# Designing a minibinder against a PA2817 family protein

The target is a PA2817 family protein from Teredinibacter.

Target sequence: MSDVLGAEYRDFHQQLVIELQAKIKTLPPFNSTETGIIDPDNALFVTRLNALASDLNAQEDGVPLGQWLVSNVIMRYPHITPEIPRDLFWFFGGDCMHFLGEEEIEKFQQLEEAFHDNTATSDNPHTYASLRTALFGVRKLFKAP

Starting binder: MKTLSELLQERRFALYFIGYLNKEIKSGNLSDEEVKIYQEMIEILKKEVKELFKEIKEAIKNL

All structures and binding changes here were predicted by a computational model, not measured.

## Trial 1: Leu63Gln

The binder's last residue, Leu63, lay against the target's Asp95, Met97 and His98. With Leu63Gln, predicted affinity worsened. The glutamine could not be placed reliably; a polar amide may be a poor substitute for leucine beside methionine.

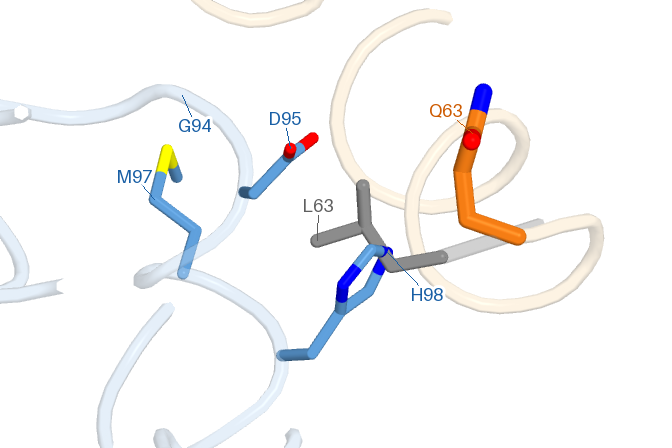
Leu63Gln near the target's Gly94, Asp95, Met97 and His98, with the old side chain gray, the new one orange and target residues blue. In every panel, a dashed line is a polar contact in that particular model; a bond that most other predictions lack is treated as absent in the text.

## Trial 2: Leu15Ile

Leu15, in the binder's first helix, rested against the target's Glu112, Glu113 and His116. Through Leu15Ile, modelled affinity fell sharply. No dependable arrangement emerged to explain this, though isoleucine branches closer to the backbone and may have fitted badly.

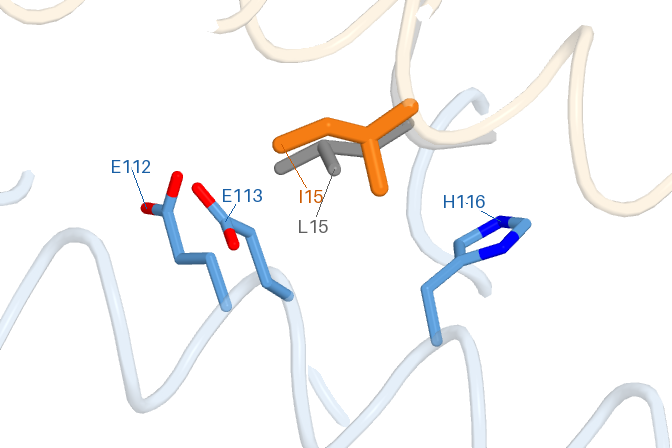
Leu15Ile beside the target's Glu112, Glu113 and His116.

## Trial 3: Ile60Met and Leu63Ala

Ile60, in the binder's second helix, touched the target's Met97 and Ile105, next to the patch under Leu63. The Ile60Met and Leu63Ala variant was predicted to bind worse and was dropped. Met60 added the target's His98, but Ala63 kept only that histidine, and the binder's Leu8 lost the target's Met97. Poorer coverage of this methionine may have mattered, though neither change was isolated.

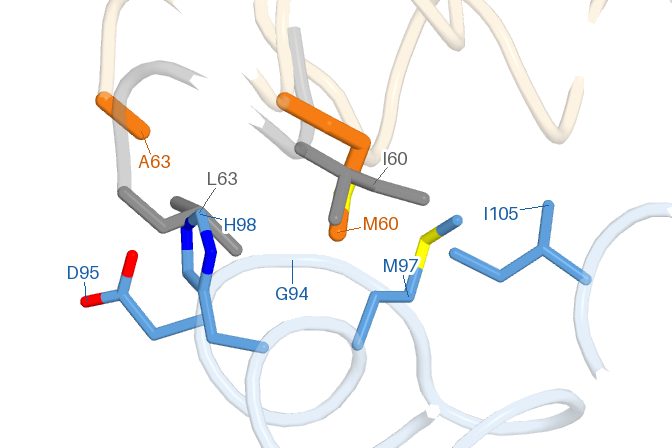
Ile60Met and Leu63Ala with the target's Asp95, Met97, His98 and Ile105.

## Trial 4: Tyr16Gly and Leu63Arg

The binder's Tyr16, in the first helix, met the target's Asp3, Val4 and His116, while Leu63 covered the Met97 patch. Set against the best design so far, still the starting one, the Tyr16Gly and Leu63Arg variant came out behind in predicted affinity. Gly16 only grazed the target, and Arg63 retained just the target's His98. Either loss could have contributed.

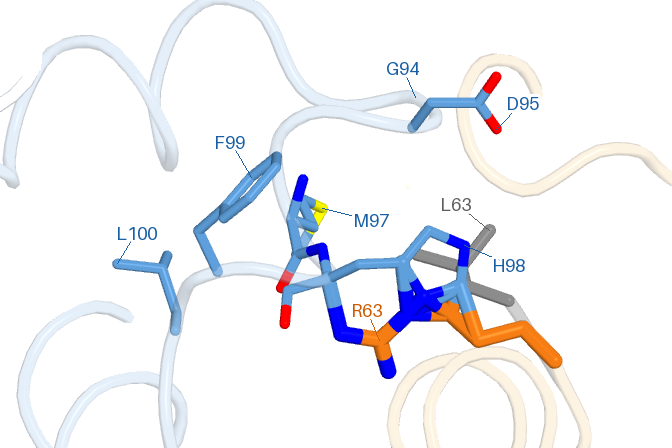
Leu63Arg near the target's Asp95, Met97, His98 and neighbouring residues.

## Trial 5: Gln9Phe and Tyr16Gly

In the binder's first helix, Gln9 brushed the target's Val63, and Tyr16 touched its Asp3, Val4 and His116. Together, Gln9Phe and Tyr16Gly seemed to do little to predicted binding and were not kept. Phe9 reached the target's Met1, while Gly16 again made little contact. Either the tyrosine was dispensable or the phenylalanine compensated.

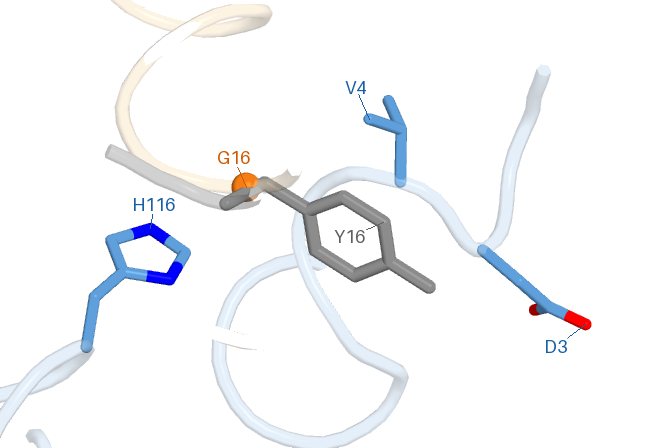
Tyr16Gly beside the target's Asp3, Val4 and His116.

## Trial 6: Ser5Asn

Ser5, early in the binder's first helix, hydrogen-bonded to the target's Gln67. The predicted effect of Ser5Asn was neither stronger nor weaker binding, so serine stayed. Asparagine bonded to the backbone of the target's Gly94 instead, apparently an even trade.

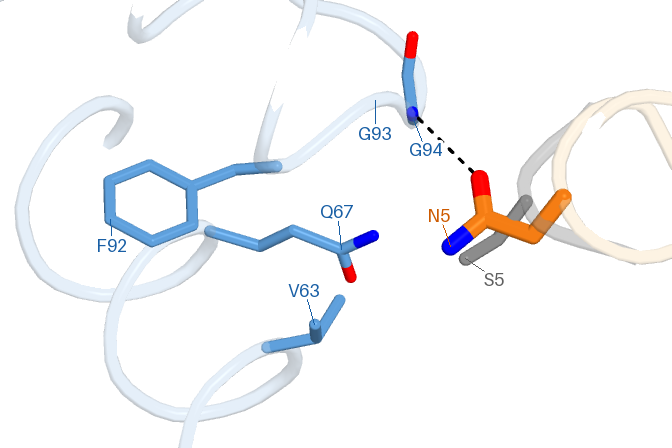
Ser5Asn among the target's Val63, Gln67, Phe92, Gly93 and Gly94.

## Trial 7: Arg11Lys

Arg11, in the binder's first helix, hydrogen-bonded to the target's Gln109 and formed a salt bridge with its Glu113. With Arg11Lys, predicted affinity improved greatly, making this the best design so far.

Lysine kept the hydrogen bond, moved the salt bridge to the target's Glu112 and touched its Trp90. The binder's Phe53 also gained the target's Ile105. Arginine had reached Glu112 in trials 3 and 5 without overall benefit, so the slimmer lysine's fit may have mattered more than that pairing alone.

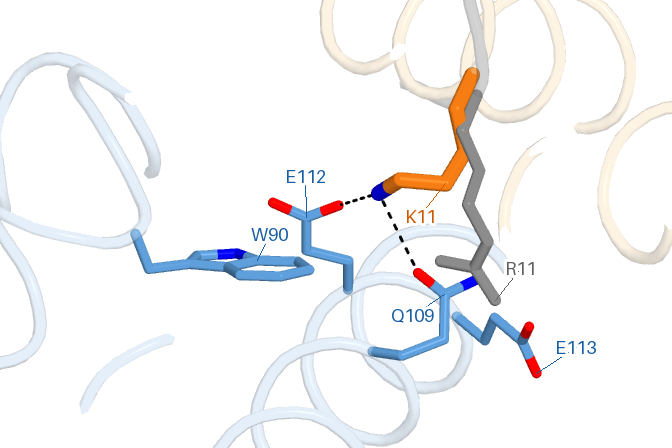
Arg11Lys with the target's Trp90, Gln109, Glu112 and Glu113.

## Trial 8: Tyr20His

Tyr20, in the binder's first helix, had no lasting contact with the target. Under Tyr20His, modelled affinity held steady, and the change was set aside. Histidine made no stable contact either, which probably explained the tie.

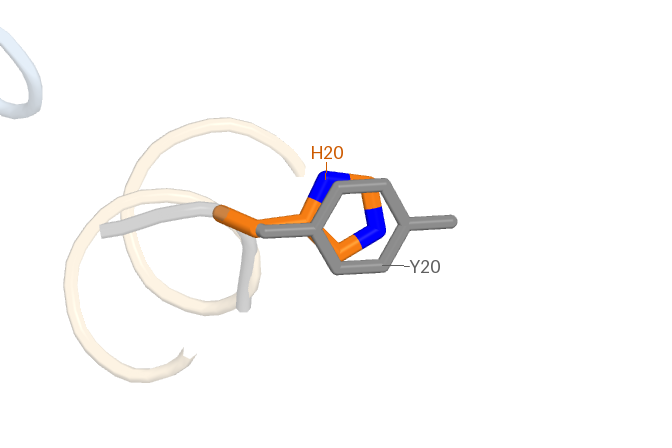
Tyr20His, with no target residue close enough to be drawn.

## Trial 9: Ser5Thr and Lys26Ala

The binder's Ser5 bonded to the target's Gln67, while Lys26, late in the first helix, now only skimmed its Ala120 and Thr121. The Ser5Thr and Lys26Ala variant was predicted to bind better and became the best design so far.

Thr5 preserved the hydrogen bond, and Ala26 stayed clear of the target. Elsewhere, the binder's Tyr16 reached the target's Gly6, and the binder's Asn22 and Lys46 gained a hydrogen bond and a salt bridge, respectively, to the target's Asp117. The binder may have settled more favorably, but neither change could be credited alone.

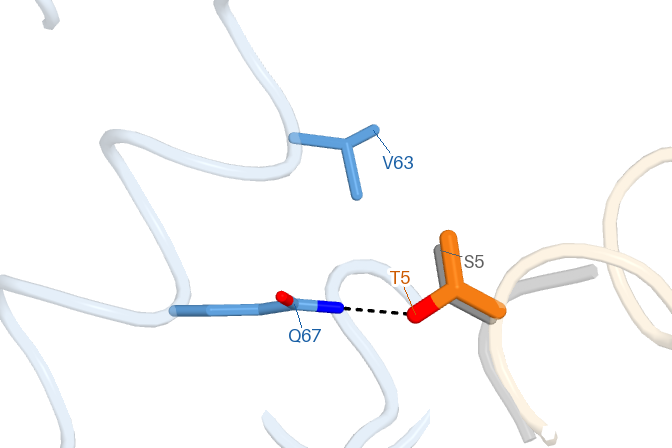
Ser5Thr beside the target's Val63 and Gln67.

## Trial 10: Asp32Glu

Asp32, in the binder's second helix, lay away from the interface. Against the best design so far, Asp32Glu came out even in predicted affinity and was not adopted. Glutamate carried the same charge and likewise found no partner.

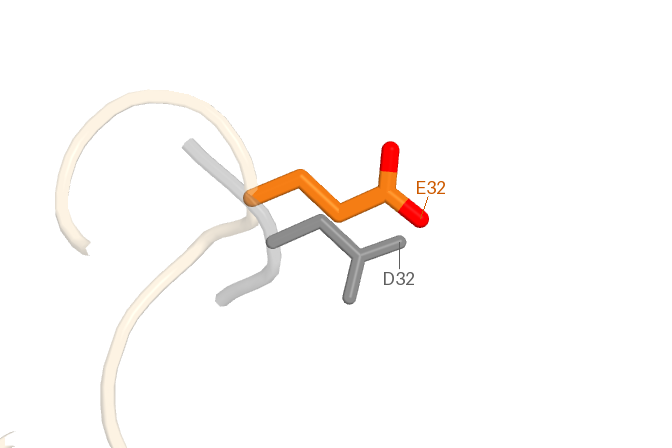
Asp32Glu, with no target residue near enough to show.

## Trial 11: Ile18Lys

Ile18, in the binder's first helix, lightly touched the target's His116 and Asp117. Ile18Lys seemed to leave predicted binding about the same, so isoleucine remained. Lysine formed a salt bridge with Asp117, but the binder's Asn22 lost its bond there and Tyr16 lost some packing, perhaps cancelling the gain.

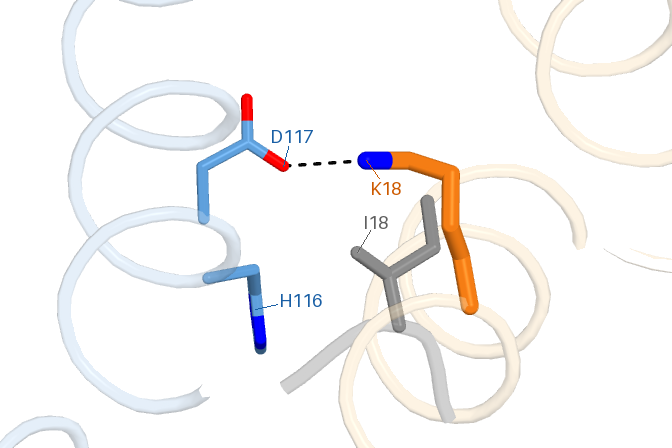
Ile18Lys next to the target's His116 and Asp117.

## Trial 12: Lys11Ser

The binder's Lys11 engaged the target's Gln109 and Glu112. The expected effect of Lys11Ser was much weaker binding. Serine held no stable contact, and the binder's Phe53 lost the target's Ile105 and Glu106. Position 11 probably needed both reach and positive charge.

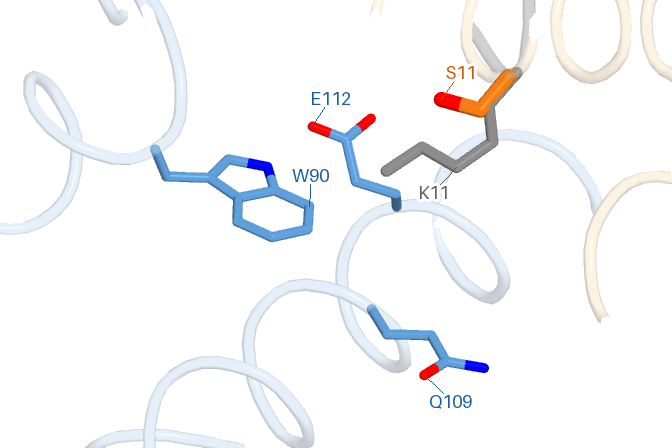
Lys11Ser with the target's Trp90, Gln109 and Glu112.

## Trial 13: Phe53Lys

Phe53, in the binder's second helix, lay against the target's Ile105, Glu106 and Gln109. With Phe53Lys, predicted affinity worsened greatly. Lysine made salt bridges to the target's Glu106 and Glu113 but lost Ile105, and the binder's Lys11 switched from the target's Glu112 to Glu113. Charge pairing apparently could not replace the ring's broad nonpolar face.

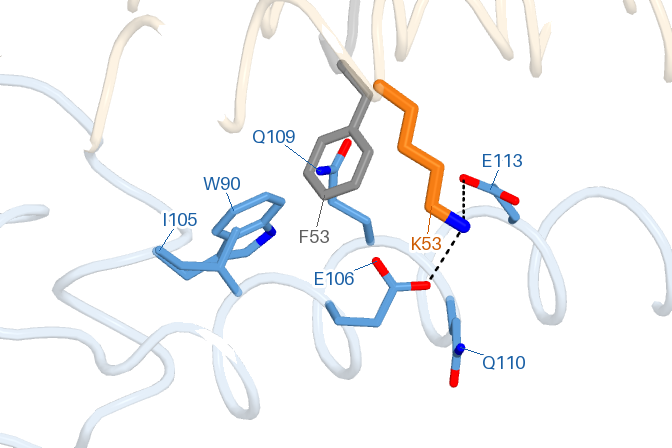
Phe53Lys among the target's Ile105, Glu106, Gln109 and Glu113.

## Trial 14: Arg12Tyr

Arg12, in the binder's first helix, hydrogen-bonded to the target's Tyr9 and the backbone of its Trp90 and Phe91, and formed a salt bridge with its Glu112. Through Arg12Tyr, modelled affinity fell. Tyrosine touched the target's Leu5 and hydrogen-bonded to Glu112, but one neutral hydroxyl probably could not replace arginine's charge and multiple donors.

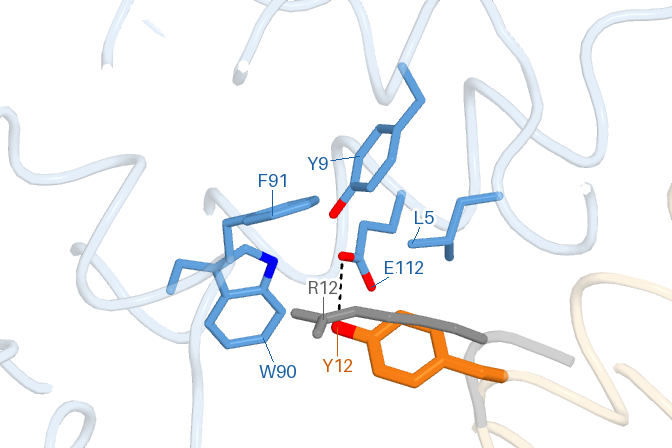
Arg12Tyr with the target's Leu5, Tyr9, Trp90, Phe91 and Glu112.

## Trial 15: Tyr16Met and Ile18Arg

The binder's Tyr16 now lay along the target's Asp3 to Gly6, bonding to the Asp3 backbone, while Ile18 grazed the target's His116 and Asp117. The Tyr16Met and Ile18Arg variant brought no clear predicted gain or loss and was not kept. Met16 met His116 instead, and Arg18 formed salt bridges with the target's Glu113 and Asp117. The binder's Asn22 and Lys46 both lost Asp117, so gains and losses may have balanced.

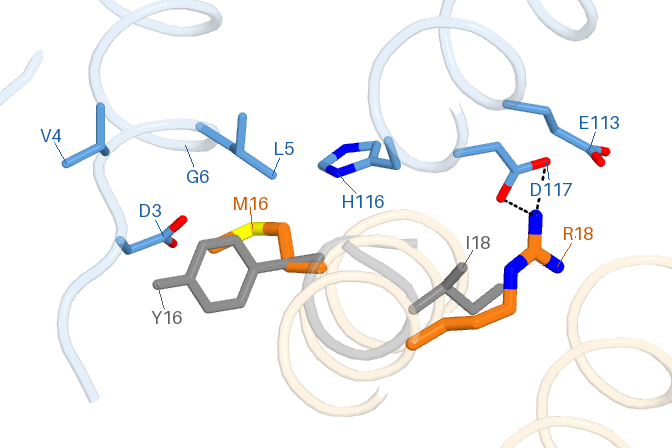
Tyr16Met and Ile18Arg with the target's Asp3 to Gly6, Glu113, His116 and Asp117.

## Trial 16: Phe53Leu

The binder's Phe53 spanned the target's Ile105, Glu106 and Gln109. Beside the best design so far, Phe53Leu came out far behind in predicted affinity. Leucine retained only Gln109, suggesting that hydrophobicity was not enough without the ring's size and flat shape.

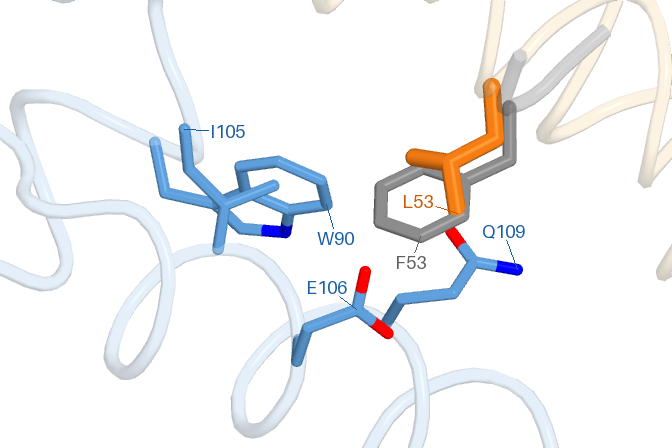
Phe53Leu near the target's Trp90, Ile105, Glu106 and Gln109.

## Trial 17: Leu8Phe and Ile60Val

The binder's Leu8 and Ile60, one from each helix, both touched the target's Met97, and Ile60 also reached its Ile105. Together, Leu8Phe and Ile60Val seemed to hurt predicted binding. Phe8 added the target's Trp90 and Gly93, but the shorter Val60 lost Ile105, and the binder's Arg12 and Leu15 lost packing against the target's Glu112. Crowding at one position or a gap at the other could have been responsible.

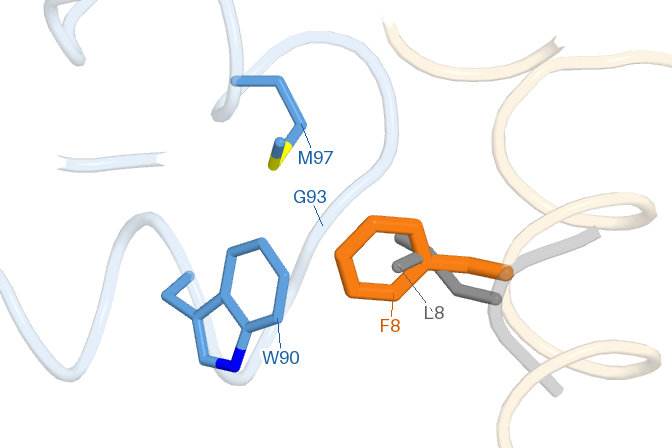
Leu8Phe beside the target's Trp90, Gly93 and Met97.

## Trial 18: Phe53His

The ring of the binder's Phe53 covered the target's Ile105, Glu106 and Gln109. The predicted effect of Phe53His was weaker binding. Histidine hydrogen-bonded to Glu106 and Gln109 but lost Ile105. It cost less than lysine or leucine had, suggesting that a flat ring suited the site, preferably a larger, nonpolar one.

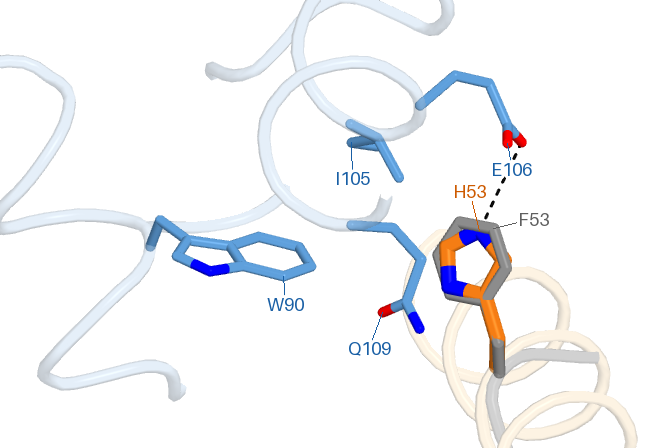
Phe53His with the target's Trp90, Ile105, Glu106 and Gln109.

## The final design and what the target wants

The best design overall came from trial 9 and carried Ser5Thr, Arg11Lys and Lys26Ala. It was predicted to bind far better than the start, with a confidently modelled interface.

Final binder: MKTLTELLQEKRFALYFIGYLNKEIASGNLSDEEVKIYQEMIEILKKEVKELFKEIKEAIKNL

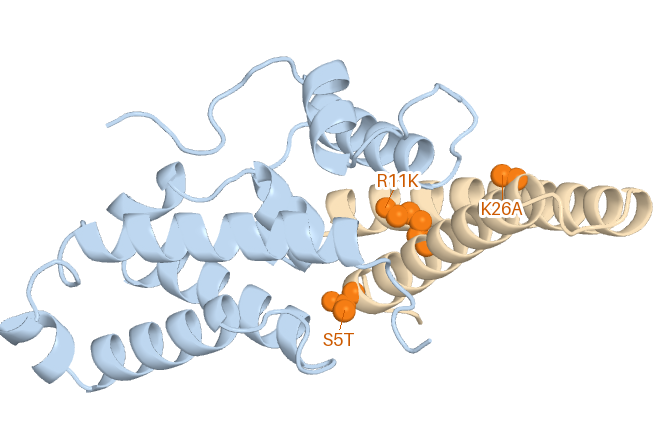
The final complex, with the target pale blue, the binder pale orange and the side chains that differ from the start as orange spheres.

The predictions favored an interface carried by binder positions 11, 12, 15 and 53. They preferred lysine at 11, reaching the target's Gln109 and Glu112, and arginine at 12, bonding to its Tyr9, Glu112 and the Trp90 and Phe91 backbone. Position 15 suited leucine, and 53 suited phenylalanine against the target's Ile105.

Around the target's Met97, the predictions favored keeping the binder's aliphatic Leu8, Ile60 and Leu63, although 8 and 60 were changed only in pairs. At binder position 5, small hydrogen-bonding side chains were accepted, with threonine and Ala26 favored as a pair. Binder positions 18, 20 and 32 tolerated the changes tried.

The predictions argued against shortening the binder's Lys11, removing the charge of Arg12, branching position 15 near the backbone, making position 63 polar or giving up the ring of Phe53. Extra salt bridges to this acidic surface brought no predicted benefit when they came at the cost of existing packing or bonds.